Designing a minibinder against epoxyqueuosine reductase QueH

How can a small helical protein grip a surface where greasy side chains and small alanines lie among charged glutamates and arginines? It must cover the nonpolar parts without leaving buried charges unpaired. That is the problem at this largely helical site on QueH from Actinomycetota.

Target sequence: MRVALHACCGPCLLEPFDALAAEHGVVVVYANPNIHPAAEYRHRRDTLLGYAVEQGIEVVEMPYDPALWIRAVTGFEDDSAARCRACFELRLGLTAIEALRCGCDALATTLTVSPYQDQDAIAEVGERVATAAGLVYLDVDFRDRYPEATRRSRELGMYRQNYCGCRPSELEAEAERESRRAERRLRRDQG

Starting binder: MTKEELEELIKRMFNVANYIPEVIKDDYIIEFLYKYLLKRGINVSREEYDELAEKYYKEYLEEFQ

Predicted starting complex, target first:
């Protein structure tokens, strides 16, 4: 099949692309209006595009419009599960729209490589969006490839992130890091 | 692209857009998608596009009134 693969970042592309490209023609679609600020968006995009050029991977970038993301998540800012579901709907929806324009048969996503994402939500959204578009959704759980994706991204010197890319997820990641630093201080004080 | 193929594409595009969460369903997504089509080199008149948006996007919302 000709597959439109939503890609969130360079590191997340590595293993899902290789898995799908073994059996399909793959067009990578970069559709991430959630990433802020614009400089962070460009940094993640340029990392992915640099890898894609070196590998001869076809990439199509959707127009970057953060207002779409704001509209999609309005009212869910403090509910991370609902916010992320709305974000998946937007990003996979935009990917499906590009898939229709370029004549793809199927929709897939790199989001399922992350152990930190809601696999069931992604699968439900992907199936619904693909059905609305008249596309096949390739429901693949790539989590078993996460360690290799991580190793490869480090080996390649890719820009790696510690949050999804939106401002609420950045604040959540900062809070987790502070909690871990406090725990390390307590352990040092024991000794 | 034939006129029939263009209408089918835009219809399917709005089918997807109806599942994108947009708390305030207004002209923003319609304007975004028109500019997107132009950027992709798909020539549709503004008048034809607006008719298709009325038929496949705005009328869908009205079914729930």
């Amino acid at each position: 099949m000709r597959v439109a693969l939503h890609a969130c970042c360079g590191p997340c592309l590595l293993e899902p692309f290789d898995a799908l490209a073994a059996e399909h023609g793959v067009v990578v679609v970069y559709a991430n209006p959630n990433i802020h600020p614009a400089a962070e968006y460009r940094h993640r995009r340029d990392t992915l595009l640099g890898y894609a050029v070196e590998q001869g991977i076809e990439v199509v970038e959707m127009p970057y419009d953060p207002a779409l993301w704001i509209r999609a998540v309005t009212g869910f800012e403090d509910d991370s599960a609902a916010r992320c579901r709305a974000c998946f709907e937007l990003r996979l929806g935009l990917t499906a729209i590009e898939a229709l324009r370029c004549g793809c048969d199927a929709l897939a996503t790199t989001l399922t490589v992350s152990p930190y994402q809601d696999q069931d939500a992604i699968a439900e959204v992907g199936e619904r969006v693909a059905t609305a578009a008249g596309l096949v959704y390739l429901d693949v759980d790539f989590r078993d490839r996460y360690p290799e994706a991580t190793r490869r991204s480090r080996e390649l010197g890719m820009y790696r992130q510690n949050y999804c890319g939106c401002r609420p997820s950045e604040l959540e990641a900062e809070a987790e890091r502070e909690s871990r630093r406090a725990e390390r201080r307590l352990r040092r004080d024991q000794g | 692209m034939t006129k029939e193929e263009l209408e089918e594409l835009i219809k399917r595009m709005f089918n997807v857009a109806n599942y994108i969460p947009e708390v305030i369903k207004d002209d923003y997504i319609i304007e975004f998608l028109y500019k997107y089509l132009l950027k992709r080199g798909i020539n549709v008149s503004r008048e034809e596009y607006d008719e298709l948006a009325e038929k496949y996007y705005k009328e869908y919302l009205e079914e729930f009134q």

All structures and outcomes here are computed, with binding judged from modelled complexes rather than measured. Each round makes several swaps in the parent, the best binder so far, and is compared with it.

What does Tyr19Phe + Lys39Arg do to the starting design? It gives a better predicted binder, which becomes the parent. On the first helix, Tyr19 rests against the target's Ala132, and Phe19 adds contact with Arg128. On the second helix, Arg39 settles against the target's Pro63, which lysine only grazes. The binder's Val23 also gains a backbone hydrogen bond to the target's Arg71. Closer packing may explain the gain, but neither swap can be credited alone.

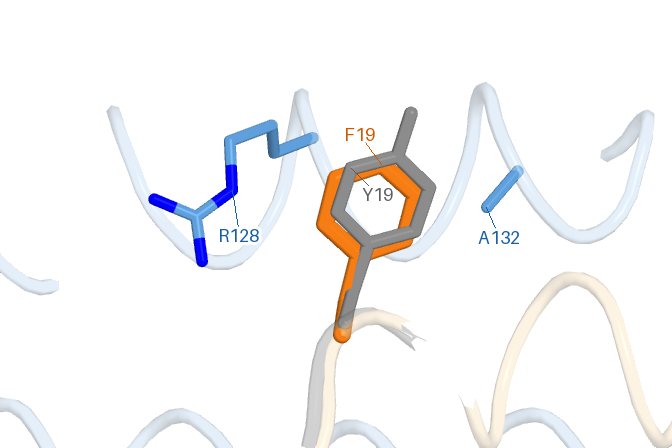
Tyr19Phe beside Arg128 and Ala132, with the old side chain gray, the new one orange and target residues blue. The close-ups each come from a single predicted structure, whose polar contacts are dashed; the description keeps to bonds found in a majority of the models.

How does Met13Tyr + Val16Trp + Leu33Trp fare? It comes out far behind in the prediction. Val16 sits against the target's Gly93, Ala96, Ile97, Ala132 and Ala133, whereas Trp16 lies over Ile97, Leu100 and Arg101. Tyr13 loses methionine's contact with Ile97, though Trp33 still reaches that residue. The binder's Leu9 and Arg12 also leave the target's Leu100. The added bulk probably pushes the first helix out of its seat.

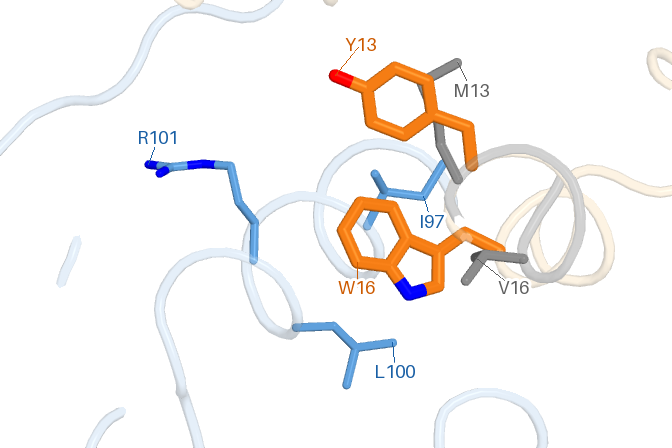
Val16Trp and Met13Tyr with the target's Ile97, Leu100 and Arg101, the old binder overlaid on the new pose.

What follows from Ile20Leu + Ile29Ala? The result is a poorer predicted binder. Ile20 lies against the target's Leu90 and Gly93, which Leu20 only brushes here. In the second helix, Ala29 gives up a light touch on the target's Leu68, and the binder's Val23 loses its backbone hydrogen bond. Looser nonpolar packing is a plausible cause.

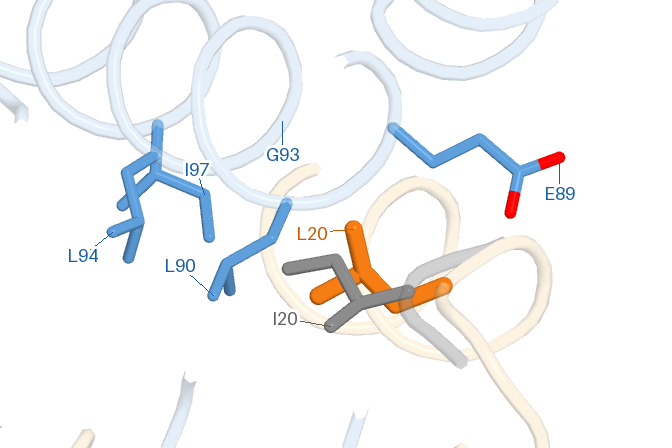
Ile20Leu near the target's Glu89, Leu90 and Gly93.

What happens with Ile20Leu + Pro21Ala + Ile24Ala? This design comes out ahead in the prediction and is carried forward as the parent. Leu20 now rests on the target's Glu89 and Gly93. Ala21 drops proline's contacts with Ala72, Ala86 and Glu89, while Ala24 meets Ala72, where isoleucine only skimmed Arg71. Earlier in the helix, the binder's Met13 gains the target's Leu100 and Arg101, and Arg12 gains a hydrogen bond to the Gly134 backbone. Some other contacts disappear, so the helix seems to have settled differently. Leu20 has now appeared in both a loss and a gain, which suggests that its accompanying swaps matter.

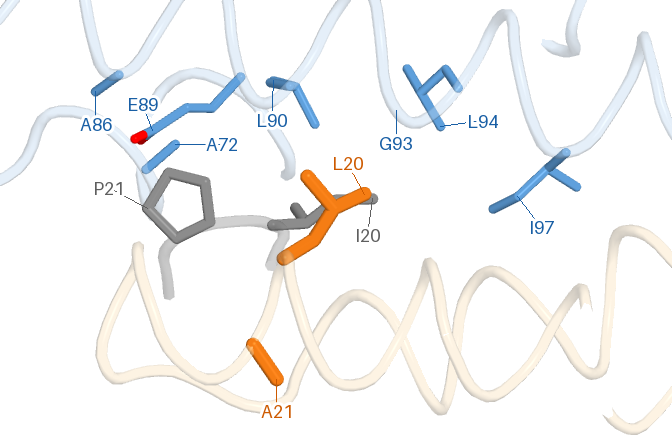
Ile20Leu and Pro21Ala near the target's Ala72, Ala86, Glu89, Leu90 and Gly93.

Where does Phe19Tyr + Leu33Phe land? It is level with the parent in the prediction, and the parent stays. Tyr19 keeps phenylalanine's contacts with the target's Arg128 and Val129, reaches Ala132 and hydrogen-bonds to Glu89. Phe33, like leucine, only brushes the target's Ile97. The new hydrogen bond brings no evident gain, perhaps because it merely replaces bonds to water.

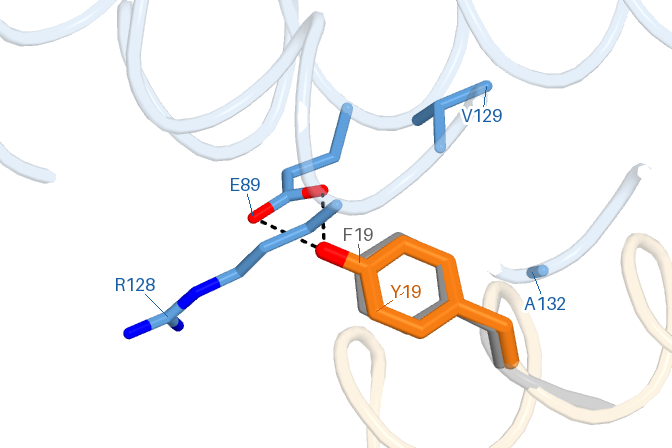
Phe19Tyr with the target's Glu89, Arg128, Val129 and Ala132.

What is the effect of Phe19Ile + Asp26Gln + Ile29Val? The design falls behind in the prediction. Ile19 still meets the target's Arg128 and Val129, but neutral Gln26, in the loop between the first two helices, loses aspartate's salt bridge to Arg71. The shorter Val29 also draws back from the target's Leu68. Either loss could matter, as could removing the ring at 19.

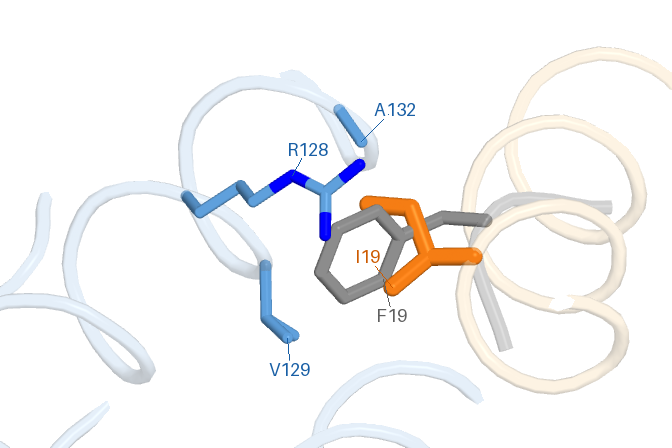
Phe19Ile with the target's Arg128, Val129 and Ala132.

How does Leu9Met + Arg12Phe compare? Predicted binding is about the same, so the parent is kept. Met9 covers the target's Leu100 as leucine does. Phe12 gives up arginine's hydrogen bonds to the backbone of the target's Ala133 and Gly134, but lies against both and keeps Leu100. Nonpolar contact may compensate for the polar bonds here.

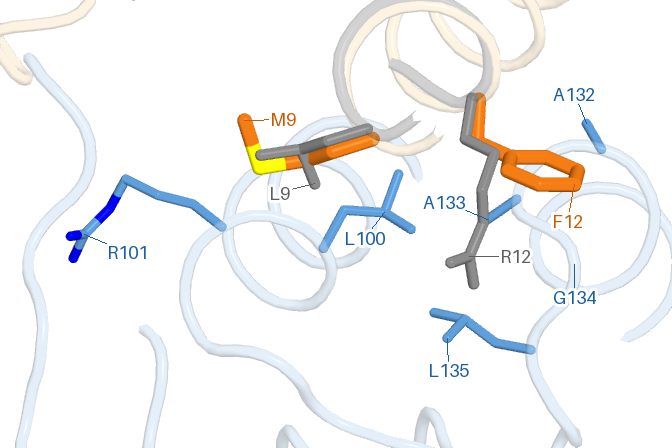
Arg12Phe and Leu9Met near the target's Leu100, Ala133 and Gly134.

What comes of Tyr28Arg + Tyr36Arg? It makes a much poorer predicted binder. Both tyrosines belong to the second helix. Tyr28 spreads over the target's Ala67, Leu68 and Arg71 and hydrogen-bonds to Asp65, while Tyr36 covers Met62, Pro63 and Ile97 and hydrogen-bonds to Glu98. Arg28 makes only glancing contact. Arg36 forms a salt bridge with Glu98 but loses the packing and sits near the target's positively charged Arg101. Arginine apparently cannot replace this combination of a flat ring and a polar tip, though the loss cannot be divided between the two positions.

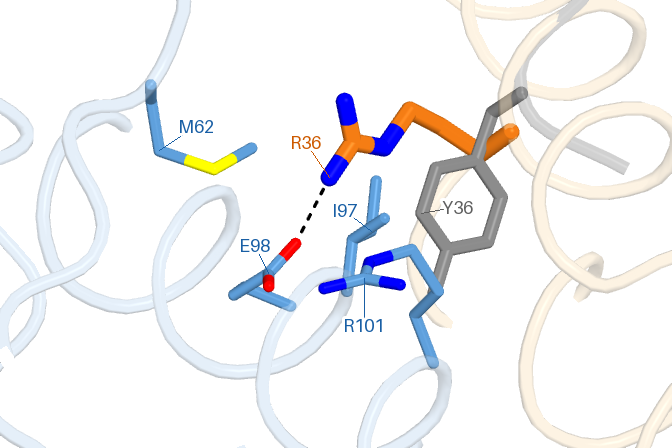
Tyr36Arg with the target's Met62, Ile97, Glu98 and Arg101, the old binder overlaid on the new pose.

What does Asn15Ser + Phe64Trp bring? It comes out behind in the prediction. Ser15 hydrogen-bonds to the backbone of the target's Ala132, which asparagine only grazes. On the third helix, however, Trp64 loses phenylalanine's hold on the target's Thr131 and Ala132, and the binder's Val16 also parts from Ala132. The lost packing may outweigh the new bond.

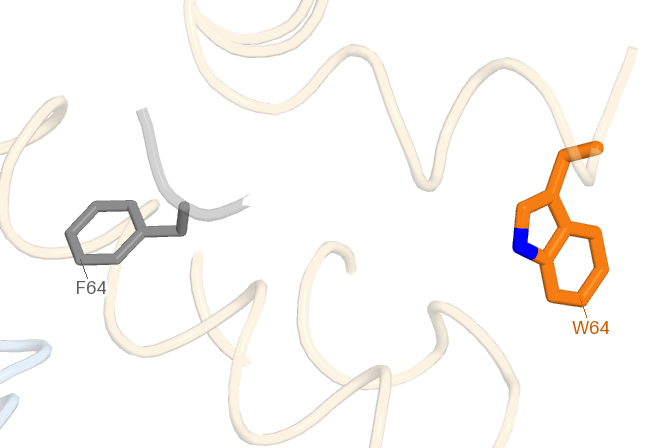
Phe64Trp, with the old binder overlaid on the new pose and no target residue near enough to draw.

How does Phe19Tyr + Leu20Ile + Ala24Ile turn out? The prediction is essentially unchanged, as is the parent. Tyr19 again hydrogen-bonds to the target's Glu89, Ile20 keeps Glu89 and Gly93, and Ile24 keeps Ala72. All three swaps restore starting residues at no evident cost. That points to Pro21Ala as a source of the earlier gain, although it is never tested alone.

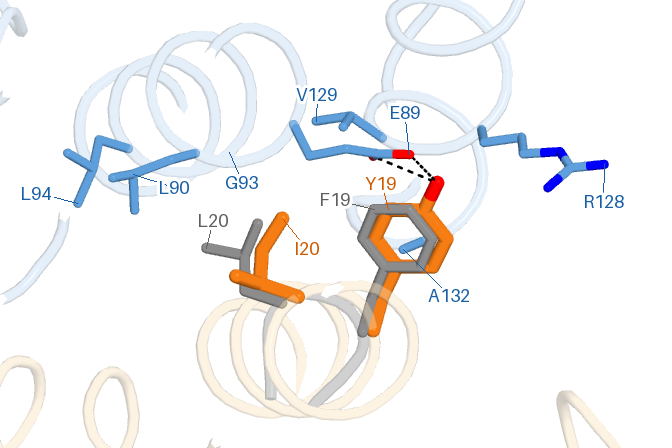
Phe19Tyr and Leu20Ile near the target's Glu89, Gly93, Arg128, Val129 and Ala132.

What about Ala24Ile + Arg39Lys + Ser45Thr? It ties with the parent in the prediction and is not adopted. Ile24 adds the target's Leu90 to the Ala72 contact, and Lys39 lies against Pro63 as arginine does. Loop position 45 stays clear of the target with either residue. Positions 24 and 39 both appear to allow some choice.

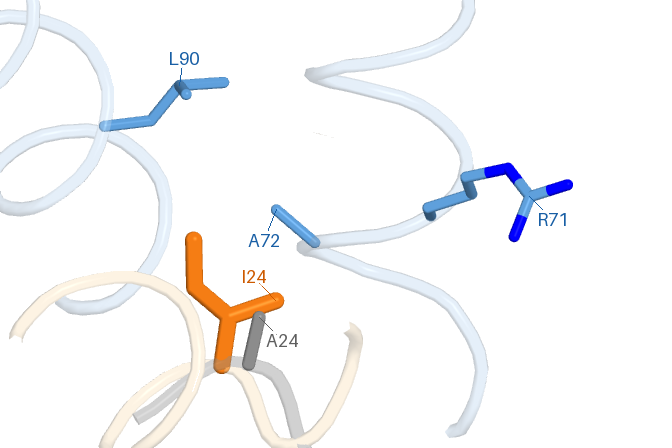
Ala24Ile beside the target's Arg71, Ala72 and Leu90.

How does the binder respond to Arg12Glu + Phe19Ile + Arg40Gln? It becomes a poorer predicted binder. Glu12 keeps the target's Leu100 but loses the backbone hydrogen bonds, and Ile19 stays against Arg128 and Val129. Gln40 hydrogen-bonds to the target's Arg101, giving up arginine's salt bridge to Glu98 and its bond to the Glu61 backbone. The added negative charge, the lost polar contacts or the missing ring could each contribute. Both designs containing Ile19 have fallen behind.

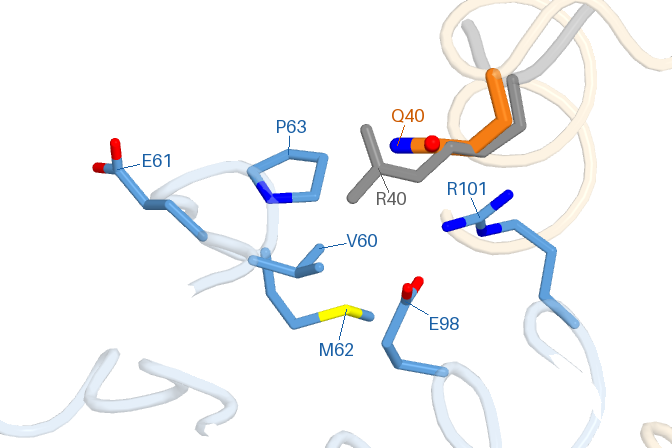
Arg40Gln near the target's Glu61, Glu98 and Arg101.

Where does Phe19Tyr + Leu20Ile leave the design? It is on a par with the parent in the prediction, so nothing is carried forward. Tyr19 rests on the target's Arg128 and Val129, this time without bonding to Glu89, and Ile20 retains Gly93 but not Glu89. Tyrosine performs similarly with or without that bond, suggesting that the ring matters more than the hydroxyl.

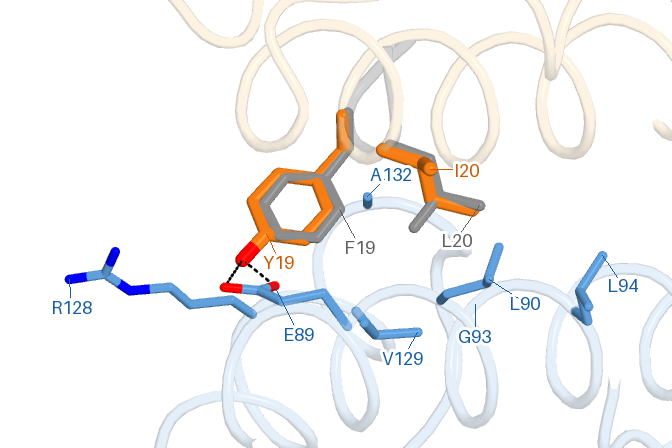
Phe19Tyr and Leu20Ile with the target's Glu89, Gly93, Arg128 and Val129.

What results from Arg39Lys + Arg40Tyr? Predicted binding holds steady, and the parent remains. Lys39 keeps the target's Pro63. Tyr40 loses arginine's links to the target's Glu61 and Glu98, but lies against Pro63 and Arg101 and removes a close approach of like charges. These effects may cancel, so the salt bridge looks replaceable.

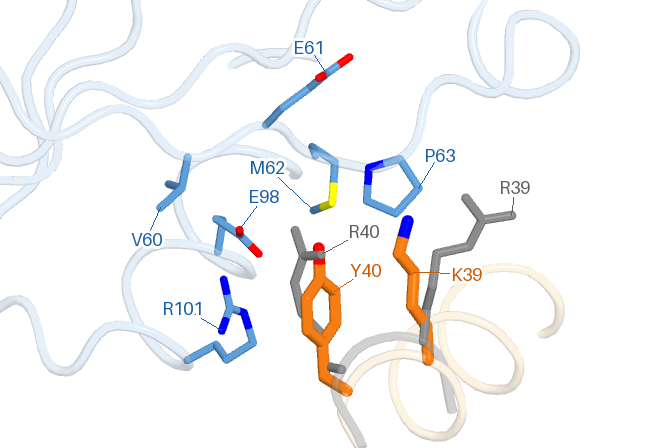
Arg40Tyr and Arg39Lys near the target's Glu61, Pro63, Glu98 and Arg101.

What does Val16Ala + Leu33Lys + Arg40Tyr produce? It is a far poorer predicted binder. Ala16 only skims the patch around the target's Gly93, Ala96, Ile97 and Ala133 that valine fills. Lys33 brings a charged side chain against the target's nonpolar Ile97, Tyr40 rests on Arg101, and the binder's Met13 loses Leu100 and Arg101. Since Tyr40 was tolerated before, the underfilled patch and the lysine are the likelier causes.

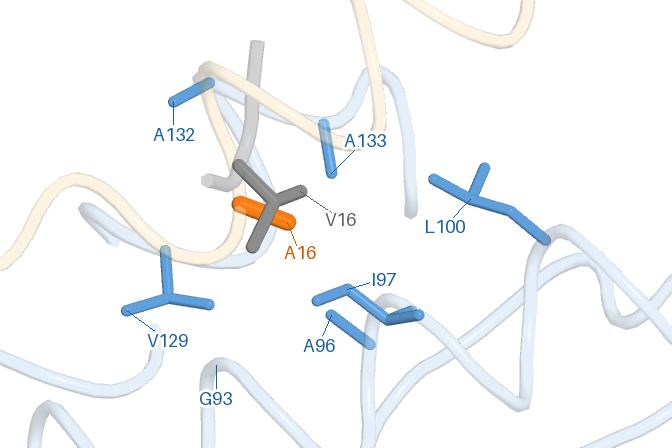
Val16Ala among the target's Gly93, Ala96, Ile97, Ala132 and Ala133.

The best design overall comes from the fourth round and carries Tyr19Phe + Ile20Leu + Pro21Ala + Ile24Ala + Lys39Arg. It is a far better predicted binder than the start, with a confidently modelled interface.

Final binder: MTKEELEELIKRMFNVANFLAEVAKDDYIIEFLYKYLLRRGINVSREEYDELAEKYYKEYLEEFQ

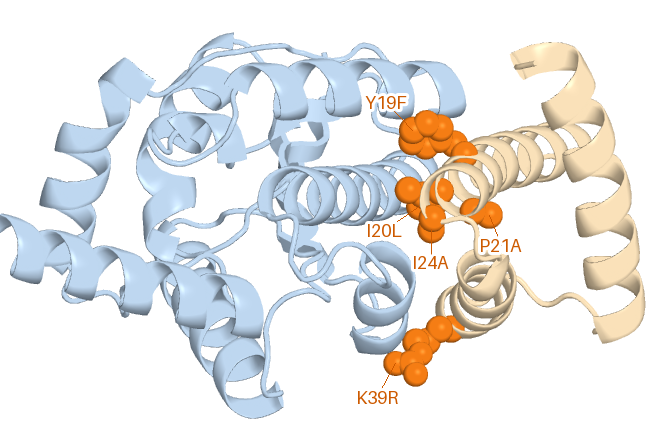
The final complex, with the target pale blue, the binder pale orange and side chains that differ from the start as orange spheres.

What, then, does this target want? On the binder's first helix, the predictions favor medium-sized nonpolar residues, Met13 and Val16, around the target's Ile97. Designs with either tryptophan or alanine at 16 fall far behind, though always alongside other swaps. They also favor phenylalanine or tyrosine at 19 against the target's Arg128 and Val129, leucine or isoleucine at 20 over Gly93, and probably alanine rather than proline at 21.

Along the second helix, the favored design keeps Tyr28 and Tyr36 to pack and hydrogen-bond to the target's Asp65 and Glu98, with the unvaried Phe32 between them and Ile29 against the target's Leu68. It also keeps the binder's Asp26 paired with Arg71, and its Phe64 against Thr131 and Ala132. Binder positions 9, 12, 24, 39 and 40 accept the alternatives that preserve packing. The predictions argue against crowding or hollowing out the first helix's contact face, trading the second helix's tyrosines for arginines, and probably placing lysine at 33 or glutamate at 12.